# Shaping a nanobody against an integrase DNA-binding domain

The target was an integrase DNA-binding domain-containing protein from Novosphingobium.

Target sequence: MPLKELEVKYAPRRQRPYKLSDGGGLHVLVQPNGSKLWRLKYRFNGKEKLLSFGKYPDVTLATARAKRGEAKALLADGVDPAALRQAEQKEPSVGFGDCLTGSTMPFRRHDR

Starting nanobody, numbered sequentially rather than by an antibody scheme: EVQLVESGGGLVQAGGSLRLSCVASGIDLENNTLAWYRQPPGNERDWVATIDEDETDYADSVKGRFTVSRDNAKNTLYLQMNSLEPEDTATYYCWDELFSIWGQGTLVTVSS

Predicted structure:
């Protein structure tokens, strides 16, 4: 069964980490300190991988599901979402006016 | 076949430092969530730190003193422990989210 928002919100802390599954490879990892981390478990080229979507509640259930959909679309096209994210995370961290010299750097902590 | 092996534990004086290693075999640490836990004598296993891609998180009791990191080329997770206190005495375990495997543990004893 898909998760409900209240199930994620009120998931209890345990001694050990545990997962609540939304289906389609999406789960939230509940850590002992109470942190709740969104993950997509998927396969690519015969290997199992995890892709992190961020922390609840900064990333809501609806947003996590949207990120799953985007990742699934990439997988359907034969593209590894983790590899694409790494390429996108290499966007210039410097200003475009002097990016070849590296003299100015606008900060972008995340792009999506 | 999948295995996590911790090392680097030992006896250390309060205020000292240790670096723990967790070598993975049969799994890649890249594109995985990794964590350190510790079990003080006679107590439950407590969360210490998590690393997911380059994002890290720490238990409040170790923030500023412990640093988790990984070397994907060596398939090794590290825990740098500084300013050790007797309360840090525990068996330390590494854990991976993808397969939910625990290591066998390495004992750290901090003497006053």
């Amino acid at each position: 069964m898909p998760l409900k928002e209240l199930e994620v919100k009120y998931a209890p802390r345990r001694q050990r980490p545990y997962k609540l599954s939304d289906g389609g490879g999406l789960h939230v990892l509940v850590q002992p300190n109470g942190s709740k981390l969104w993950r997509l478990k998927y396969r690519f080229n015969g290997k199992e991988k995890l892709l992190s979507f961020g922390k609840y509640p900064d990333v809501t259930l609806a947003t996590a599901r949207a990120k799953r959909g985007e990742a699934k679309a990439l997988l359907a096209d034969g593209v590894d979402p983790a590899a694409l994210r790494q390429a996108e995370q290499k966007e210039p961290s410097v200003g475009f006016g002097d990016c070849l010299t590296g003299s100015t750097m606008p900060f972008r902590r995340h792009d999506r | 076949e999948v295995q996590l092996v911790e090392s680097g534990g030992g006896l250390v004086q309060a205020g000292g430092s240790l670096r723990l290693s967790c070598v993975a075999s049969g799994i890649d640490l890249e594109n995985n969530t990794l964590a350190w836990y510790r079990q003080p004598p006679g107590n439950e296993r407590d969360w210490v730190a998590t690393i997911d891609e380059d994002e890290t998180d720490y238990a409040d009791s170790v923030k500023g003193r412990f640093t988790v990191s990984r070397d994907n080329a060596k398939n090794t997770l590290y825990l740098q422990m500084n300013s050790l206190e007797p309360e840090d005495t525990a068996t330390y375990y590494c854990w991976d989210e993808l397969f939910s495997i625990w290591g066998q543990g390495t004992l750290v004893t901090v003497s006053s």

All structures and binding effects described here were computed, not measured.

## The CDR2 flank and the lysine-rich edge

The first step was Thr50Val + Asp57Ala in the binder's CDR2. Thr50 had hydrogen-bonded to target Gln31, and Asp57 had formed a salt bridge with target Lys55. After these mutations, the binder was predicted to hold the target more loosely than the starting design, which remained the incumbent. No reliable pose emerged, and with two polar groups removed together, neither could take the blame alone.

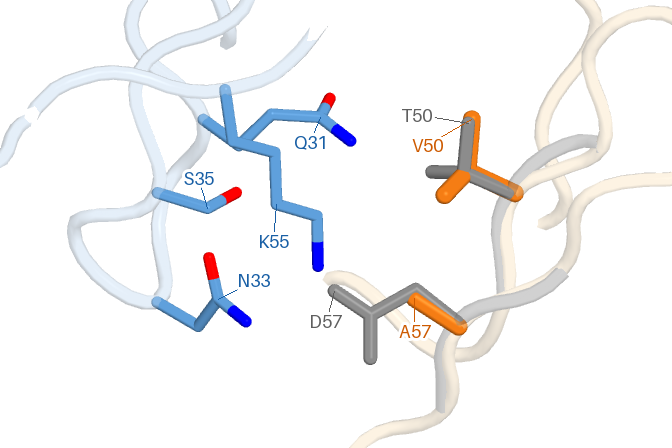
Thr50Val + Asp57Ala laid onto the earlier pose, with old side chains gray, new ones orange, and target Gln31, Asn33, Ser35 and Lys55 blue. In every panel, a dashed line is a polar contact in that particular model; some don't hold up in repeat predictions, and the text doesn't count them.

Asp28Gln + Leu98Asn altered two loops. In CDR1, Asp28 had paired with target Lys47, while in CDR3, Leu98 had rested against target Lys41, Glu48, Lys49 and Leu50. The resulting binder was expected to bind more loosely and could not be placed with confidence. Losing either the charge pair or the nonpolar packing might have been responsible.

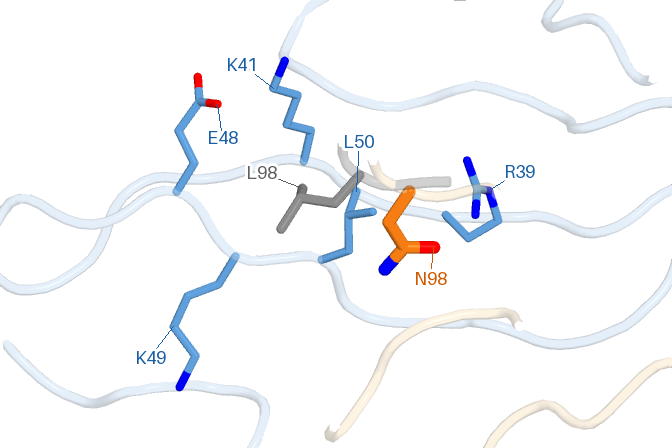
Leu98Asn beside target Arg39, Lys41, Glu48, Lys49 and Leu50.

## Facing target Arg39 and Gln31

Thr33Gln lengthened a CDR1 residue that had lain against target Arg39 and hydrogen-bonded to it. Modeling suggested that the binder lost affinity. Its position was uncertain, so I could only infer that glutamine fitted poorly among the neighbors it had in this design.

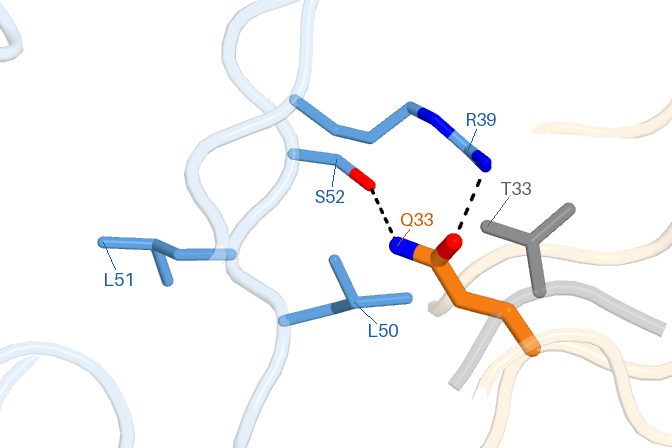
Thr33Gln with target Arg39, Leu50, Leu51 and Ser52.

Thr33Arg replaced the same partner of target Arg39 with a positive side chain. The predicted bottom line was poorer binding. Again there was no trustworthy pose, although bulk and repulsion between the two arginines were plausible causes.

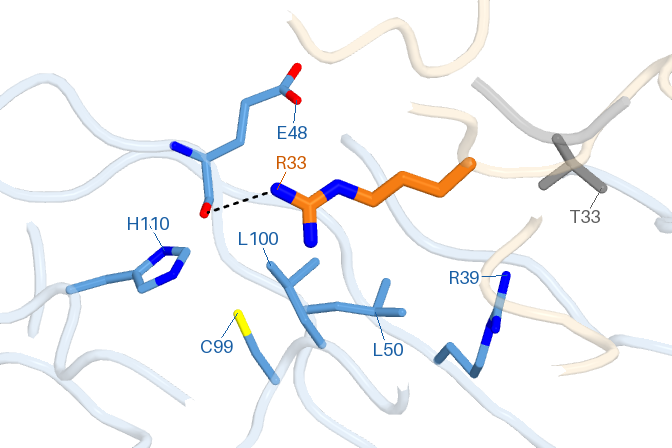
Thr33Arg with target residues including Arg39, Glu48 and Leu50.

Thr50Ala removed the binder hydroxyl that had bonded to target Gln31. In the model, this variant held on about as tightly as the incumbent, and it was not adopted. Alanine only grazed that glutamine, while binder Leu98 gained a backbone hydrogen bond to target Lys41. The hydroxyl seemed dispensable, which shifted suspicion in the first step toward Asp57Ala.

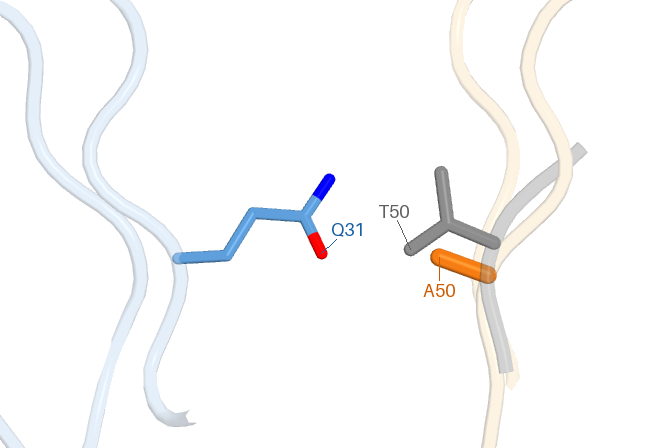
Thr50Ala opposite target Gln31.

## Along target Lys47 to Leu50

Leu98Trp put a large ring where the binder's leucine had nestled among target Lys41, Glu48, Lys49 and Leu50. The prediction was that it likely bound more loosely. No dependable pose resulted, but the site, probably lined by the carbon stems of those side chains, may have been too cramped for tryptophan.

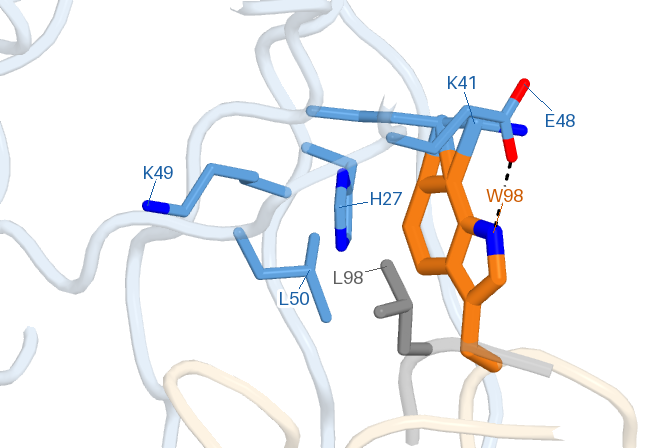
Leu98Trp among target His27, Lys41, Glu48, Lys49 and Leu50.

Asp28Asn neutralized the binder's partner for target Lys47 with little change in shape. The calculations pointed to a loss of affinity and left the pose unresolved. Since neither amide tried here had fared well, the negative charge probably mattered.

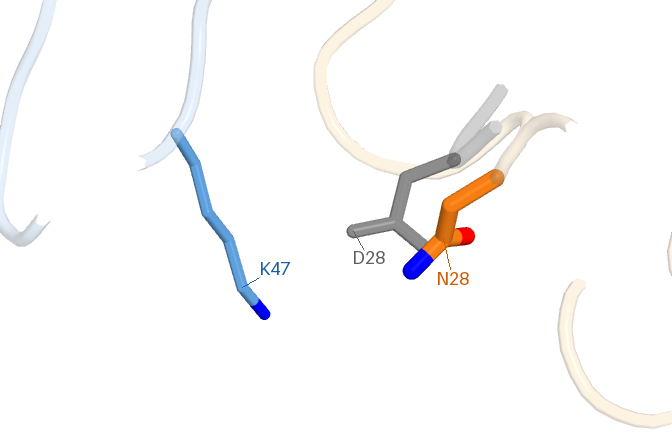
Asp28Asn next to target Lys47.

## CDR2 and CDR3 across the target's strands

Asp52Thr removed a CDR2 carboxylate that had made a salt bridge with target Arg39 and a hydrogen bond with target Ser52. The computed verdict was improved binding, and this became the incumbent. Threonine merely brushed target Leu37 and Arg39. Binder Leu98 gained a backbone hydrogen bond to target Lys41, and binder Asn31 lost its backbone bond to target Leu50. These contacts did not readily explain the gain. Perhaps, with binder Glu97 already pairing with that arginine, a second acid cost more to desolvate than it returned.

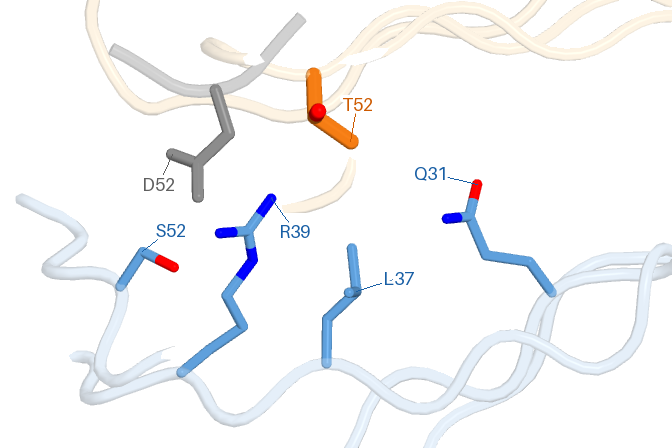
Asp52Thr with target Gln31, Leu37, Arg39 and Ser52.

Phe99Asn replaced a CDR3 ring that had scarcely reached target Glu48. The binder was then predicted to grip more tightly than the incumbent, and the mutation was kept. Asn99 made no lasting contact, so the effect was presumably indirect. Binder Asn31 recovered its backbone bond, binder Trp47 settled against target Gln31, and binder Glu53 bonded to the backbone of target Ser52. Meanwhile, binder Glu97 lost hydrogen bonds to target Lys19 and His27 and its packing against target Arg39.

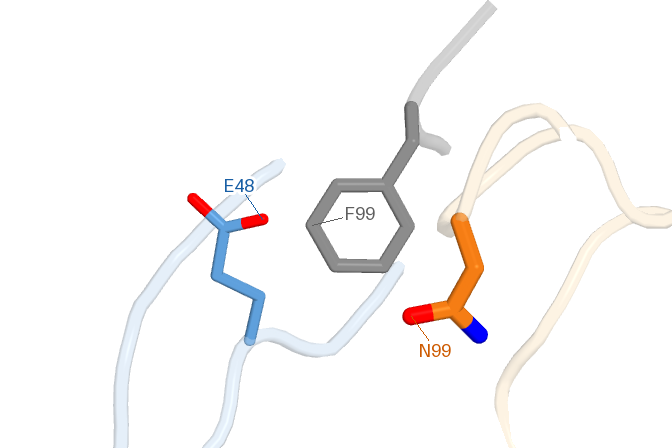
Phe99Asn near target Glu48.

Thr33Val + Asp54Ser + Glu55Asp came next. On the binder, Thr33 had hydrogen-bonded to target Arg39, Asp54 had paired with target Arg85, and Glu55 had leaned on target Lys55. This variant was expected to bind more loosely and was dropped. Val33 met target Leu50, Ser54 found no steady partner, and Asp55 stayed against the lysine. Binder Glu30 and Asn31 picked up target Gln86, but the bonds to the backbones of target Leu50 and Ser52 disappeared. The polar losses may have outweighed the gains, though this step could not separate the mutations.

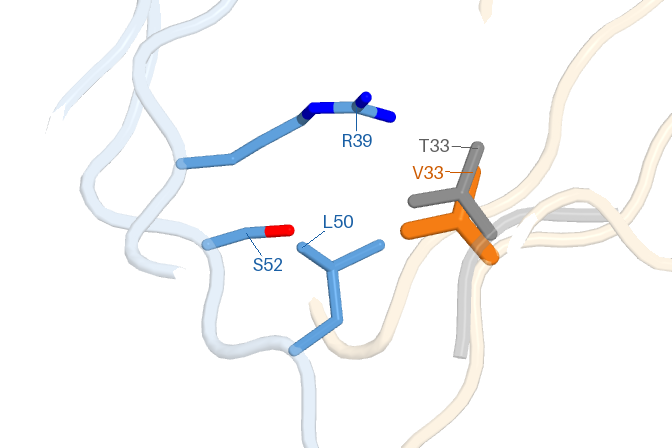
Thr33Val with target Arg39, Leu50 and Ser52.

Glu97Asn changed the CDR3 acid that had lain along target Lys19 and formed salt bridges with both it and target Arg39. Modeling suggested a large loss of affinity, with no credible pose left. A shorter, neutral amide presumably could not tie those positive groups together, which marked Glu97 as a likely anchor.

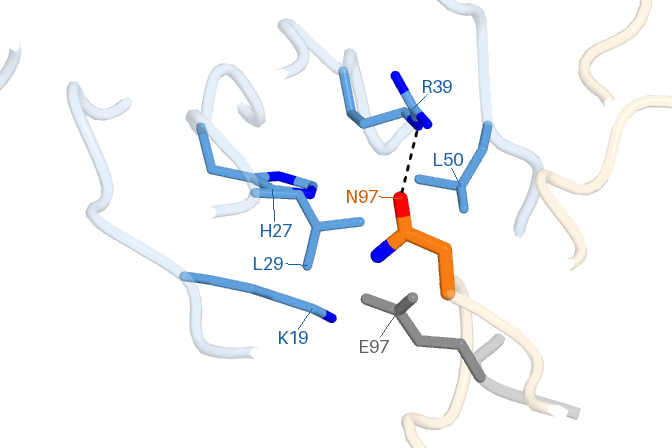
Glu97Asn among target Lys19, His27, Leu29, Arg39 and Leu50.

Glu55Asp, now alone, shortened the binder side chain resting on target Lys55. The predicted result was poorer binding. Aspartate still touched the lysine, and binder Asn31 gained contact with target Lys49. However, binder Glu44 lost its salt bridge to target Arg16, and binder Glu53 no longer packed against target Ser52. The shorter reach may have shifted how the nanobody sat, and could have contributed to the triple mutant's result.

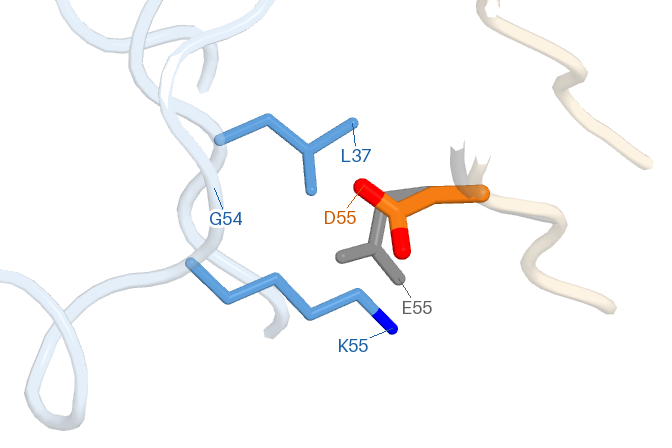
Glu55Asp beside target Leu37, Gly54 and Lys55.

## The target's helix and neighboring strand

Asn31Tyr + Thr33Gln + Asp54Thr spanned CDR1 and CDR2. Asn31 had touched target Ala82 and shared a backbone bond with target Leu50, Thr33 had bonded to target Arg39, and Asp54 had paired with target Arg85. The modeled binder held on more tightly than the incumbent, and all three mutations were carried forward.

Tyr31 lay against Ala82 and Gln86 of the target's helix. Gln33 hydrogen-bonded to target Arg39 and Ser52 while packing against target Leu50, and Thr54 made only glancing contact. Binder Glu30 and Asp57 gained salt bridges to target Lys90 and Lys55, respectively. No single mutation could be credited, but Thr33Gln had been unfavorable alone in the starting design. It now bonded to the very partners binder Asp52 once held, so Asp52Thr may have made room for it.

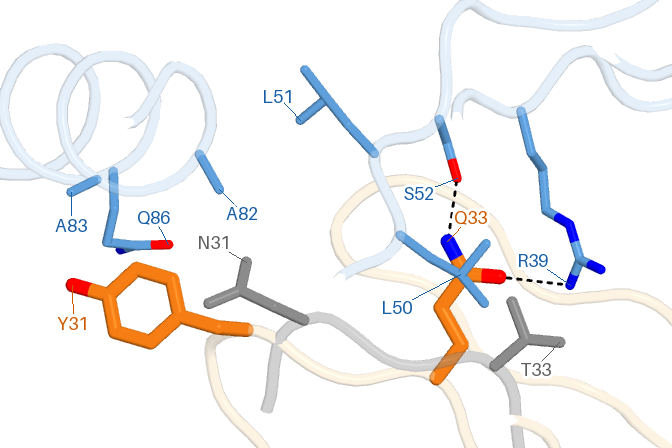
Asn31Tyr + Thr33Gln with target residues including Arg39, Leu50, Ser52, Ala82 and Gln86.

Leu98His exchanged the binder leucine lying against target Glu48, Lys49 and Leu50. This binder was expected to bind far more loosely. Histidine touched target Glu48 and hydrogen-bonded to its backbone, but gave up the other two residues. A polar bond apparently could not replace well-fitted aliphatic packing, consistent with the asparagine and tryptophan variants.

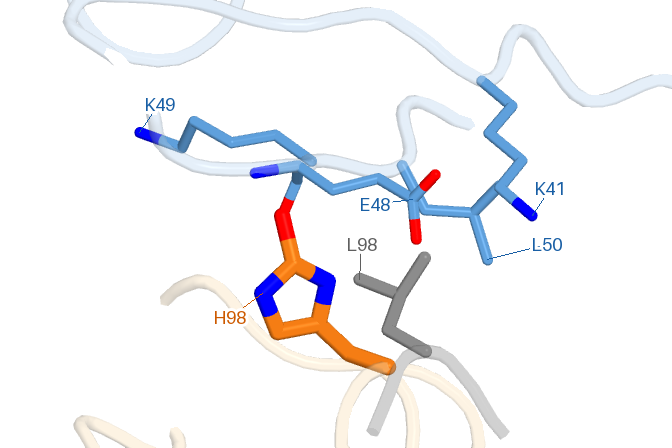
Leu98His with target Lys41, Glu48, Lys49 and Leu50.

Glu30Tyr + Tyr31Val moved the aromatic ring one place along CDR1. Glu30 had touched target Gln86 and paired with target Lys90, while Tyr31 had covered target Ala82 and Gln86. Modeling indicated that the binder gained affinity, and it became the incumbent. Tyr30 lay along target Gln86 and Gln89, hydrogen-bonding to the latter. Val31 lightly touched target Leu50 and Ala82, and binder Glu53 regained its packing against target Ser52. The ring may have fitted the helix better from its new position, although neither mutation was tested alone.

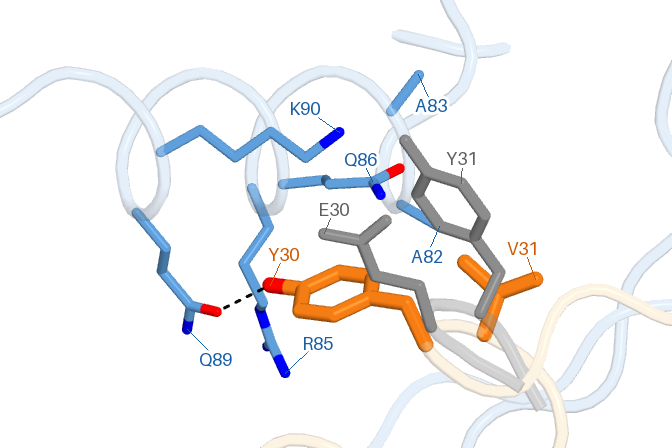
Glu30Tyr + Tyr31Val with target residues including Ala82, Gln86, Gln89 and Lys90.

## Around target Gln31 to Ser35

Thr50Ile returned to the binder threonine that had hydrogen-bonded to target Gln31. The bottom line was improved predicted binding, and isoleucine was kept. It made only light contact with target Leu29, Gln31 and Arg39, too little for a firm explanation. It may have filled space that alanine could not, while valine had only been tried alongside Asp57Ala.

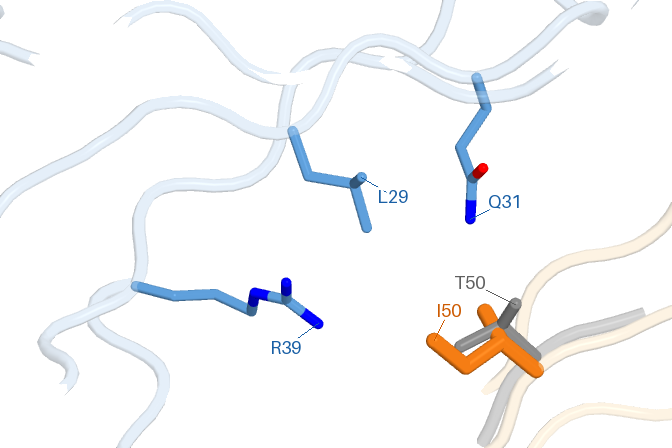
Thr50Ile near target Leu29, Gln31 and Arg39.

Asp57Ser replaced a binder acid that by then hydrogen-bonded to target Asn33 and Ser35. The variant was predicted to hold on more loosely than the incumbent and was set aside. Serine kept both bonds and added one to target Gln31, so hydrogen bonding did not explain the loss. The negative charge near target Lys55 may have mattered more, as Asp57Ala had also hinted.

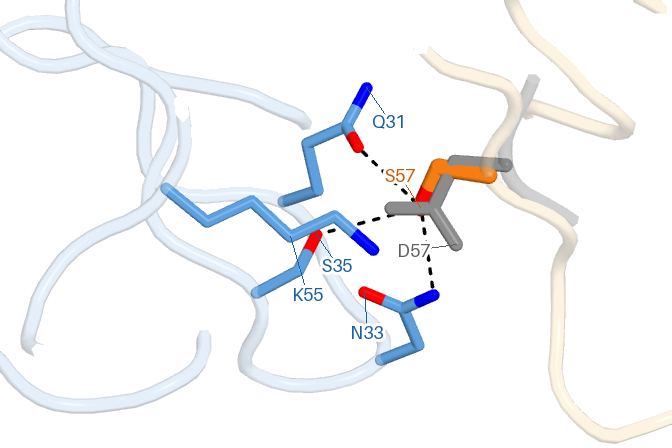
Asp57Ser with target Gln31, Asn33, Ser35 and Lys55.

## The whole interface

The best design carried Glu30Tyr + Asn31Val + Thr33Gln + Thr50Ile + Asp52Thr + Asp54Thr + Phe99Asn. It was predicted to bind far better than the start, through a confidently modeled interface.

Final sequence: EVQLVESGGGLVQAGGSLRLSCVASGIDLYVNQLAWYRQPPGNERDWVAIITETETDYADSVKGRFTVSRDNAKNTLYLQMNSLEPEDTATYYCWDELNSIWGQGTLVTVSS

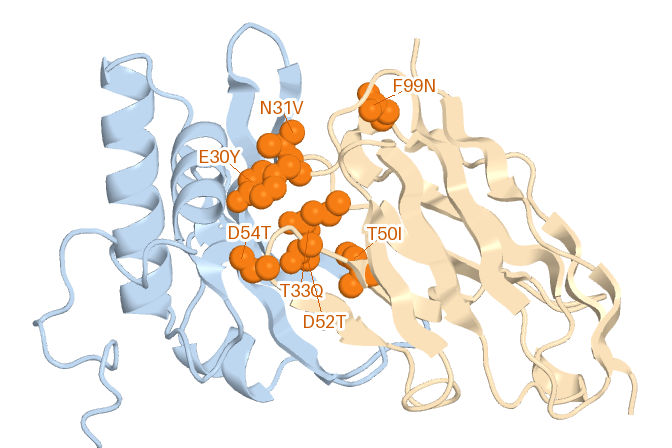
The final complex, with the target pale blue, the binder pale orange, and side chains that differ from the start as orange spheres.

Against this basic surface, the predictions favored well-placed acids on the binder. The clearest was Glu97, between target Lys19 and Arg39. They also preferred glutamate's reach at binder position 55, facing target Lys55, and aspartate at 57. Binder Asp28 was favored early, though its salt bridge was not among the final contacts. Binder Glu44, Glu53 and Asp60 paired with target arginines, and binder Trp47 covered target Pro17 and Pro32, but none of these was mutated.

Between the charges, the predictions favored uncharged binder side chains: leucine at 98 against target Glu48 to Leu50, isoleucine at 50, threonine at 52 and asparagine at 99. Tyr30 on the target's helix, Val31 beside it, and Gln33 linking target Arg39 and Ser52 were supported only in combinations.

The changes they disfavored were neutralizing binder positions 28, 57 or 97, shortening 55, placing arginine at 33, and putting a polar or aromatic residue at 98. An extra hydrogen bond or salt bridge was not in itself a reliable sign of tighter predicted binding.